Mutating a nanobody against a ricin B lectin domain

The target was a ricin B lectin domain-containing protein from Streptosporangiales. Its site was a patch of strands and loops that included the C-terminus of the chain shown.

Target sequence: MRTSSKTTAVVVTALTVLSLSPAASSQAVASSAGPGRAHVNGATGMCLAVGGGEVKAGKPVIQWPCIGSKAQRWIHRSDRRLVNVKTGLCLAIGRGEKKQGKVAIQWPCTDGGLAQEWVYDGMQRLRNRATGMCLAIGSGEKLKGKKAIQWPCKITSEQAWFRR

Starting nanobody: QVQLQESGGGLVQAGGSLRLSCAASGSISIFGLMGWYRQAPGKLRELVAAISSRDGTDYADSVKGRFTISRDNAKNTVYLQMNSLKAEDTAVYYCNAIYPVYGNVLEYWGQGTQVTVSS

Here is the predicted structure of the unmutated complex.
């Protein structure tokens, strides 16, 4: 049980950083700077990212501490593609395979394929249109570099993604 | 900072209804998700109902059709209406709220309120 009726103010970083303002530059939420938004996981507080901003088809998409880089910003286009600002590649489930736990990857954006179409639902989950599954960080684990996967959509914070 | 206080628990006969309230000491409009968990003796805590900042709702299969989550931003309160209660709904119910900030997630819990369903 990680809670009481009191504040979970022992969120280690949040309490400490309320007074830490040397990162006055770190409030550079990408909101007003350039295209795309961060997608922050509701369980881990980390950003959906391509490691190193590497332009490589098939590279797993991961969570990473939010650092404001283009590799952590995504354009969610009107055709429902989610395009990485650094790499220009689309978030995908390879071949639209309906396998629980399949790792999400970046892939060249294609016309018409549902495996690269993602829709936010009312619970802030990203649903893949080919598979019907939700983008997740397994078990809400706060491990940097953990791969994002698809999973049957459930009411869990590890499947919630908040645009920043 | 923000504190959550549950109320409305108690003893109720099977088939009956209860309404739980979760009052926040500050604005609830900042939370990306709020929800109710429950934990029965010897069991893992489970999320049974959640409501997003966009008023989307979802429920665990075991309570769908019987429980309804809602919120009142003016009163900074989230509610759980529990109808057609069963013995297996007996548990401590906890209010939870998640405030996603850039680079972190702040999580808040209430102390819990006991719900006991007698047959």
């Amino acid at each position: 049980m990680r809670t009481s009726s009191k504040t979970t103010a022992v969120v280690v970083t949040a309490l400490t950083v309320l007074s830490l303002s040397p990162a006055a530059s770190s409030q550079a939420v990408a909101s007003s700077a350039g295209p795309g938004r961060a997608h922050v996981n509701g369980a881990t507080g980390m950003c959906l990212a391509v490691g190193g901003g590497e332009v490589k088809a098939g590279k797993p998409v991961i969570q990473w501490p939010c650092i404001g880089s283009k590799a952590q910003r995504w354009i969610h286009r009107s055709d429902r593609r989610l395009v990485n600002v650094k790499t220009g590649l689309c978030l995908a489930i390879g071949r639209g395979e309906k396998k629980q736990g399949k790792v999400a990857i970046q892939w060249p954006c294609t016309d018409g394929g549902l495996a690269q179409e993602w829709v936010y639902d009312g619970m802030q989950r990203l649903r893949n249109r080919a598979t019907g599954m939700c983008l997740a960080i397994g078990s809400g684990e706060k491990l940097k570099g953990k791969k994002a996967i698809q999973w049957p959509c459930k009411i869990t914070s590890e499947q919630a993604w908040f645009r920043r | 900072q923000v504190q959550l206080q549950e109320s409305g628990g108690g003893l109720v006969q099977a088939g009956g209804s209860l309404r739980l309230s979760c009052a926040a000491s500050g604005s609830i409009s900042i939370f990306g998700l709020m929800g109710w968990y429950r934990q029965a003796p010897g069991k893992l805590r489970e999320l049974v109902a959640a409501i997003s900042s966009r008023d989307g709702t979802d429920y665990a299969d075991s309570v769908k059709g019987r429980f309804t989550i809602s919120r009142d931003n003016a009163k900074n309160t989230v509610y759980l209406q529990m109808n057609s209660l069963k013995a297996e709904d007996t548990a401590v119910y906890y209010c939870n709220a998640i405030y996603p900030v850039y680079g972190n997630v702040l999580e808040y819990w209430g102390q819990g309120t006991q719900v006991t369903v007698s047959s």

Residues are numbered sequentially along each chain, not by an antibody scheme. All structures and changes in binding were computed, and none was measured.

At the start, the binder's CDR1 residue L33 rested against target S157 and F162, and framework L47 against target I155. In CDR2, S52 hydrogen-bonded to the backbone of target G122, D58 formed a salt bridge with target R125, and both leaned on target M123. In CDR3, P100 met target F162 and R164, Y102 reached target C66, G68 and R164, and N104 and V105 lay along the target's G42 to G45 stretch. Each step mutated the baseline, meaning the best binder so far.

Step 1, V101→L in CDR3, was predicted to boost binding, and it became the baseline. Valine had only grazed target V40, while leucine also brushed target R164, and the binder shifted on the target. The longer side chain may have seated the loop better, though such light contacts explain little.

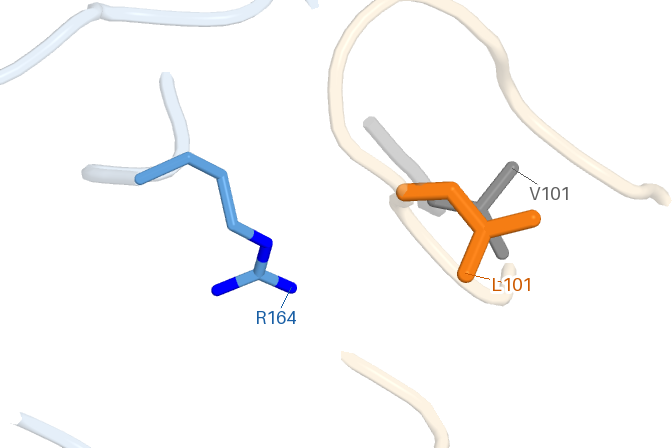
V101→L is shown near target R164, with the old side chain gray, the new one orange and the target blue. These views use one predicted model apiece and draw its polar contacts as dashes; the text counts only contacts that most of the models share.

Step 2, G56→T in CDR2, was predicted to destabilize the complex greatly. Threonine pressed against target G122 and M123, which glycine had only skimmed. The binder moved: its Y102 gained target S31, but its L33 lost target S157 and F162, and its S52 lost target M123. The added bulk probably levered it away from these contacts.

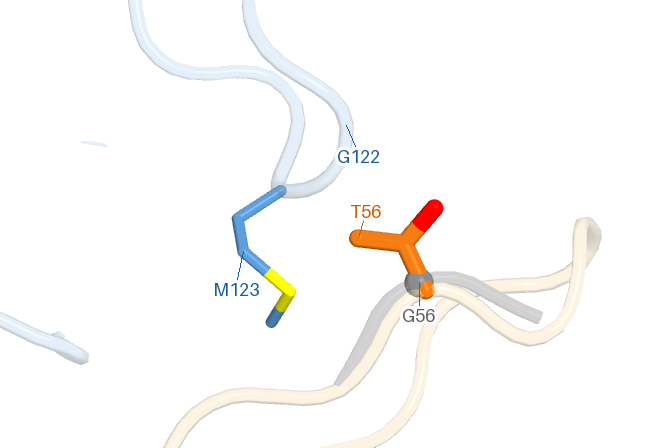
G56→T is shown beside target G122 and M123, with the old binder laid onto the new pose.

Step 3 paired G56→D/P100→Q, in CDR2 and CDR3, and predicted binding diminished sharply. The binder could not be placed reliably. Its proline had rested on target F162 and hydrogen-bonded through its backbone to target R164. A flexible, polar glutamine might hold that arrangement poorly, but its effect could not be separated from the aspartate's.

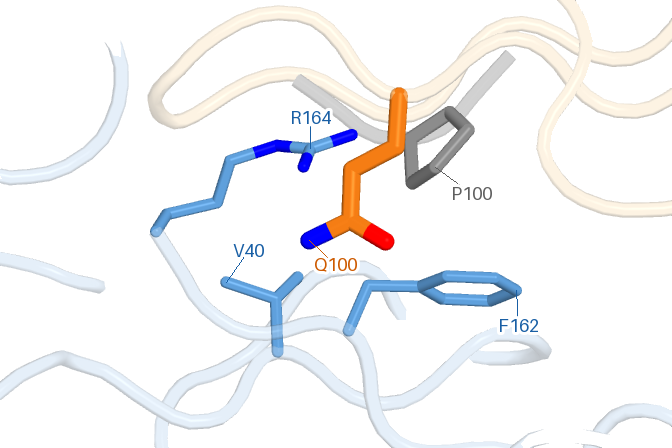
P100→Q is shown with target V40, F162 and R164, the variant laid onto the earlier pose.

In step 4, the framework mutation A50→P was predicted to destabilize the complex severely. Alanine had sat against target I155, while proline met both I155 and M123 as the binder changed position. Proline lacks an amide hydrogen and restricts the backbone, so strain in the strand may have outweighed the added contact.

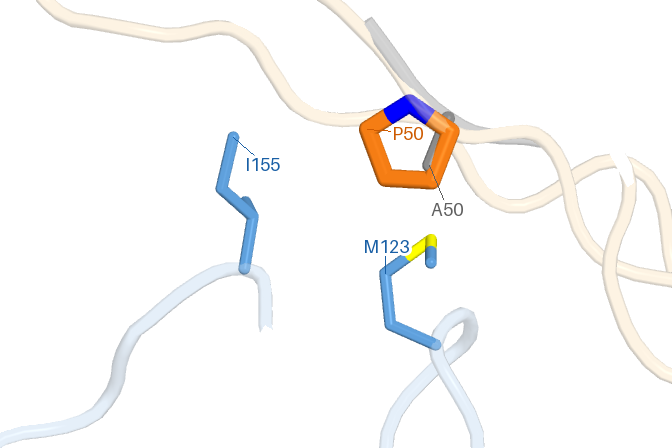
A50→P is shown with target M123 and I155, the old binder laid onto the new pose.

Step 5, G32→K in CDR1, was predicted to diminish binding greatly. Glycine had lain at the edge of target F162, and with lysine no dependable binding arrangement emerged. A long, charged side chain may fit badly there, or the loop may need glycine's backbone freedom.

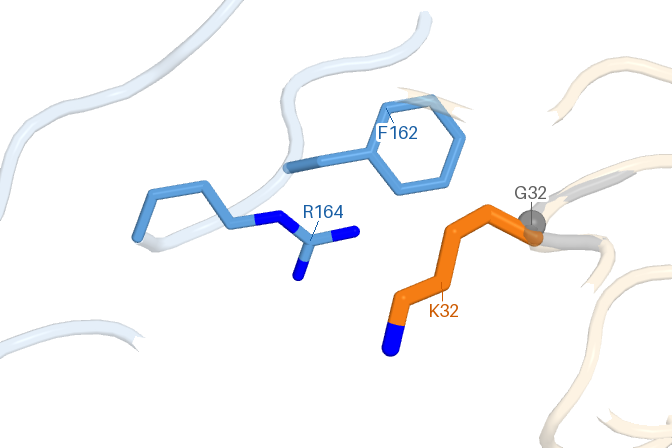
G32→K is shown near target F162 and R164, the variant laid onto the earlier pose.

Next door, L33→V in step 6 strongly destabilized the modelled complex. Leucine had reached target S157 and F162, whereas the variant's position was too uncertain to assign contacts. Valine is also hydrophobic, which suggested that leucine's length and shape mattered.

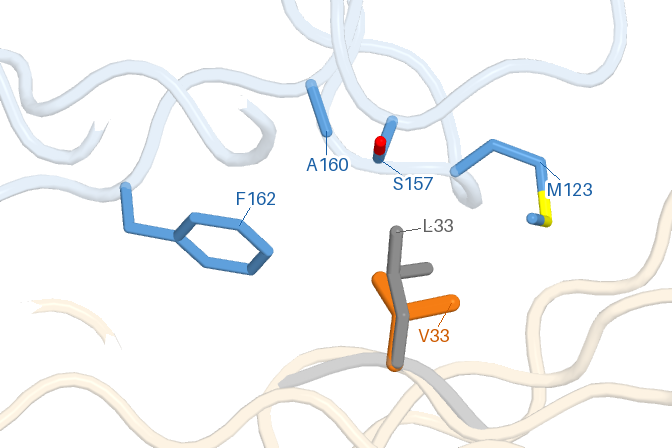
L33→V is shown among target M123, S157, A160 and F162, the variant laid onto the earlier pose.

Step 7 tried G32→Q, which was predicted to diminish binding by a wide margin. Glycine's glancing contact with target F162 gave way to an interface that could not be modelled with confidence. Since glutamine is neutral, charge alone was an unlikely explanation for the trouble at this position.

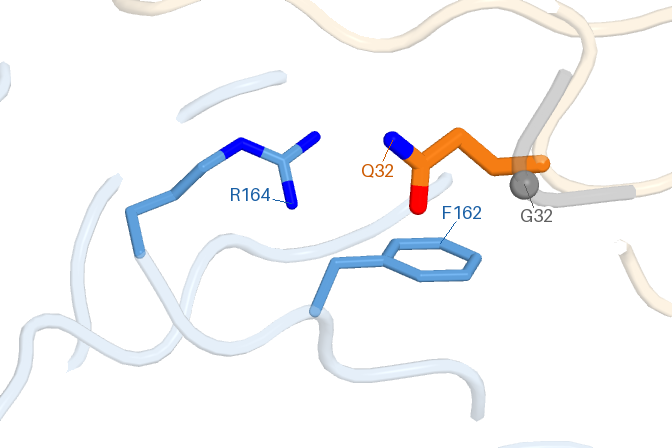
G32→Q is shown near target F162 and R164.

Step 8, S52→I/T57→L in CDR2, was predicted to destabilize the complex heavily. Serine had hydrogen-bonded to target G122 and rested on target M123, which threonine only brushed. The variant found no convincing placement. Larger hydrocarbon side chains may have crowded the target loop and cost the hydrogen bond, although neither mutation was tested alone.

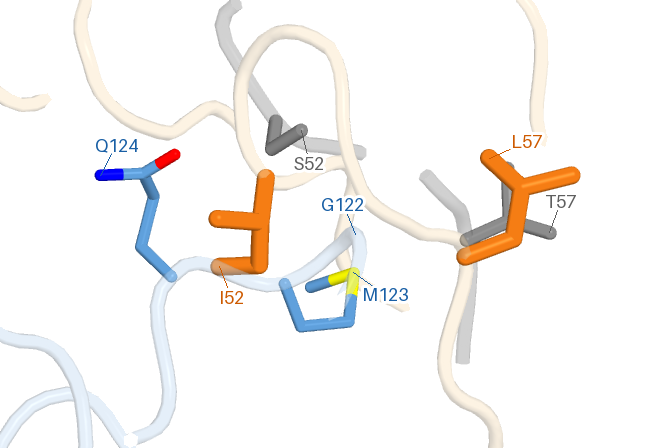
S52→I/T57→L is shown with target G122, M123 and Q124, the variant laid onto the earlier pose.

With L101→R/N104→R in CDR3, step 9 greatly diminished predicted binding. Binder R101 only skimmed target V40, G45 and R164, and the backbone-to-backbone hydrogen bond between binder N104 and target G45 faded to a light touch. Binder S53 gained a hydrogen bond to target Q124, but binder L33 lost target F162. The arginines may have unsettled the loop's fit, and the baseline still carried only V101→L.

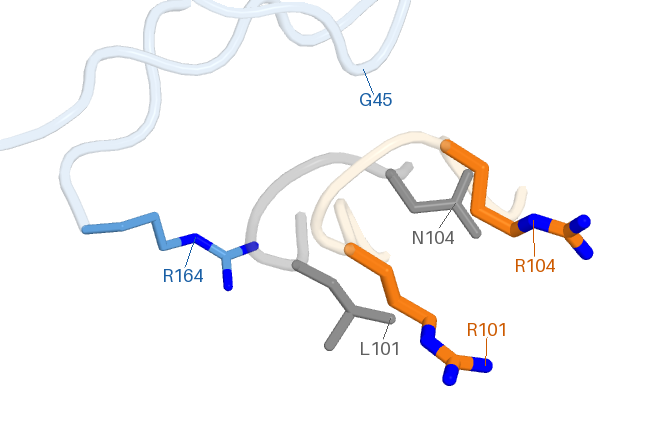
L101→R/N104→R is shown with target G45 and R164.

Step 10 combined G32→V/L33→I in CDR1 and was predicted to destabilize the complex severely. Both original residues had bordered target F162, and the variant gave no trustworthy interface. Valine and isoleucine branch close to the backbone, which may have distorted this part of the loop.

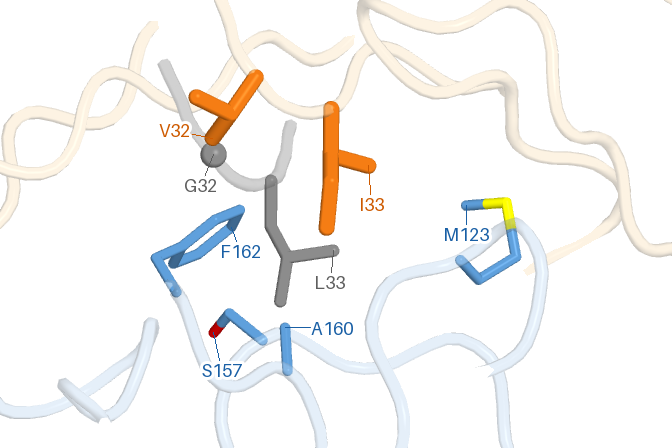
G32→V/L33→I is shown among target M123, S157, A160 and F162.

In step 11, S52→P/T57→I was predicted to diminish binding drastically. The earlier CDR2 contacts with target G122 and M123 could not be followed, because the binder's placement was uncertain. Proline cannot donate a hydrogen bond as serine does and may have bent the loop, though isoleucine could also have contributed.

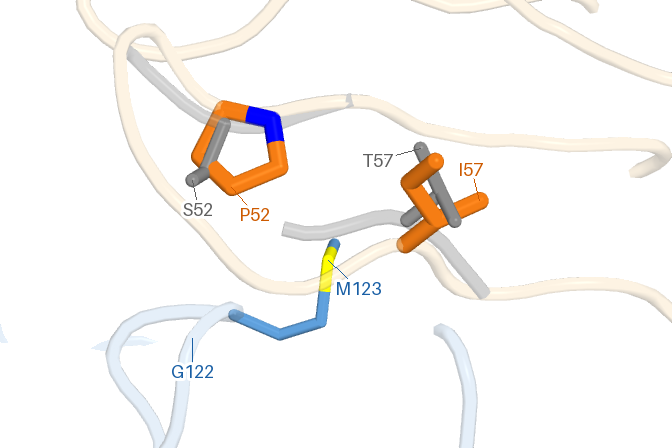
S52→P/T57→I is shown beside target G122 and M123, the variant laid onto the earlier pose.

Step 12, S52→H/D58→N in CDR2, greatly destabilized the computed complex, leaving no reliable binding geometry. Aspartate had lain against target M123 and I155 while pairing with target R125. Neutral asparagine cannot form that salt bridge, and histidine needs much more room than serine, so either change could have been responsible.

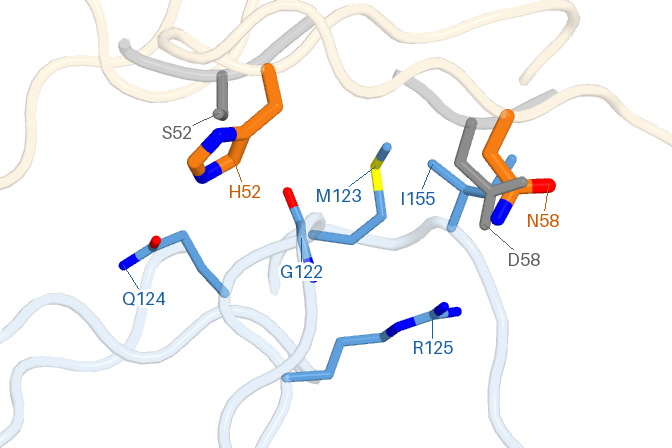
S52→H/D58→N is shown with target G122, M123, Q124, R125 and I155.

Step 13, Y99→R/E107→K in CDR3, was predicted to stabilize the complex, and both mutations joined V101→L in the baseline. Neither old residue had held a lasting target contact, nor did the new arginine. Lysine hydrogen-bonded to the backbone of target A43, while binder L33 lost target S157. Unlike glutamate, lysine can donate a hydrogen bond to a backbone carbonyl. That offered a plausible reason, but the pair also made the loop more positive, and the gain could not be assigned to either mutation.

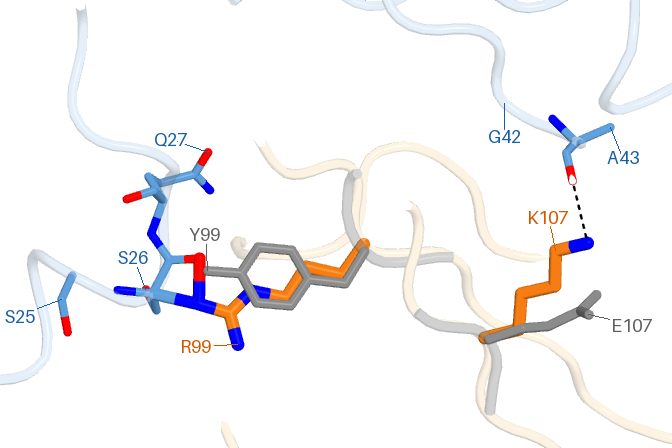
Y99→R/E107→K is shown with target S25, S26, Q27, G42 and A43.

Against this baseline, G56→Y in step 14 was predicted to diminish binding. Tyrosine lay against target G122, where glycine had lightly touched both G122 and M123. As with threonine, closer contact brought no benefit, suggesting that this CDR2 turn favored glycine's small size or flexibility.

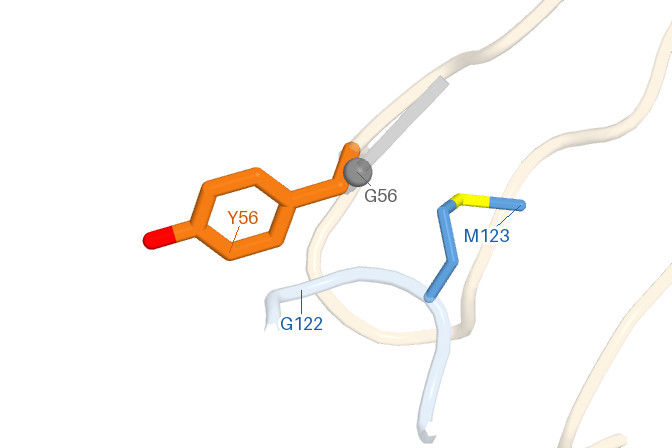
G56→Y is shown beside target G122 and M123.

Step 15, R99→Q/V105→T in CDR3, was predicted to destabilize the complex strongly. Glutamine, like arginine, had no persistent target contact. Valine had covered target G42 and G45, whereas threonine kept G42 and hydrogen-bonded to its backbone but gave up G45. Binder A50 also lost target I155. The lost packing, the lost charge or both may have outweighed the new bond.

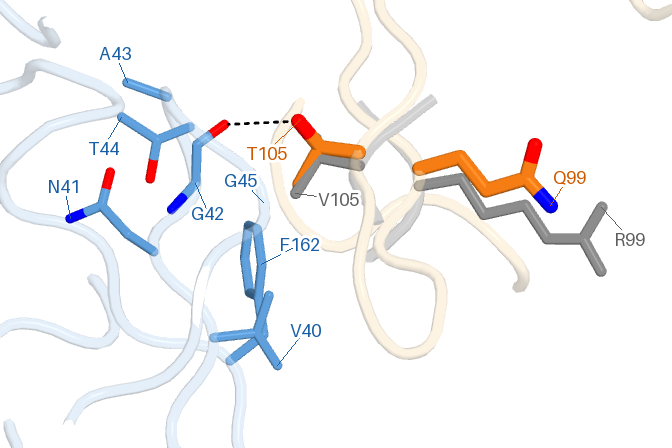
R99→Q/V105→T is shown with target V40 through G45 and F162.

In step 16, G32→M in CDR1 sharply diminished predicted binding. Methionine settled against target F162, which glycine had scarcely reached, but binder A50, P100 and Y102 lost their packing against target I155, R164 and A38, respectively. Together with the lysine and glutamine results, this suggested that a long side chain here disturbed the wider fit, whatever its polarity.

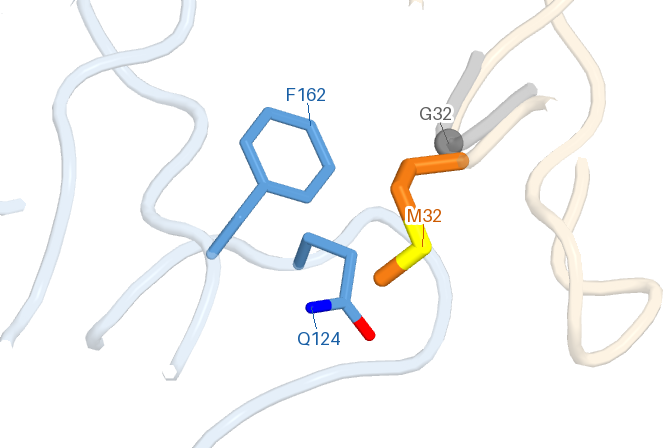
G32→M is shown near target Q124 and F162.

The best design came from step 13 and carried Y99→R/V101→L/E107→K. Together these mutations were predicted to boost binding greatly over the start, and the interface was modelled with confidence.

Final nanobody: QVQLQESGGGLVQAGGSLRLSCAASGSISIFGLMGWYRQAPGKLRELVAAISSRDGTDYADSVKGRFTISRDNAKNTVYLQMNSLKAEDTAVYYCNAIRPLYGNVLKYWGQGTQVTVSS

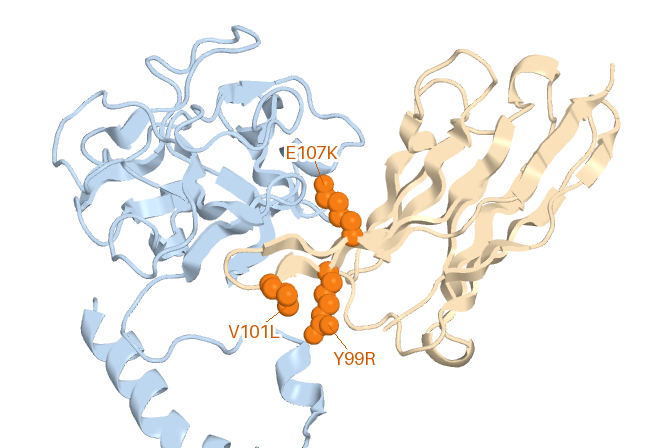
The whole final complex is shown with the target pale blue, the binder pale orange and the side chains that differ from the start as orange spheres.

The predictions favored a binder that surrounded target F162 with hydrophobic side chains, here L33, I98 and P100, and covered target I155 with framework L47 and a small A50. In CDR2 they favored a small hydrogen-bonding residue at 52, facing target G122, and an acid at 58, facing target R125, although both were only changed in pairs. Binder R54 remained near the like charge of target R163 and was never varied.

In CDR3, the favored design engaged the target's backbone, with binder Y102 bonding to G68, N104 to G45 and K107 to A43, while the nonpolar V105 lay over target G42 and G45. Leucine was preferred to valine at 101, and the basic pair R99 and K107 to tyrosine and glutamate.

The predictions argued against replacing binder G32 or G56, shortening L33 or putting proline at 50, and against the paired changes that removed S52, D58, P100, N104 or V105. They favored keeping the broad fit across the site, since a closer contact at one position often came with losses elsewhere.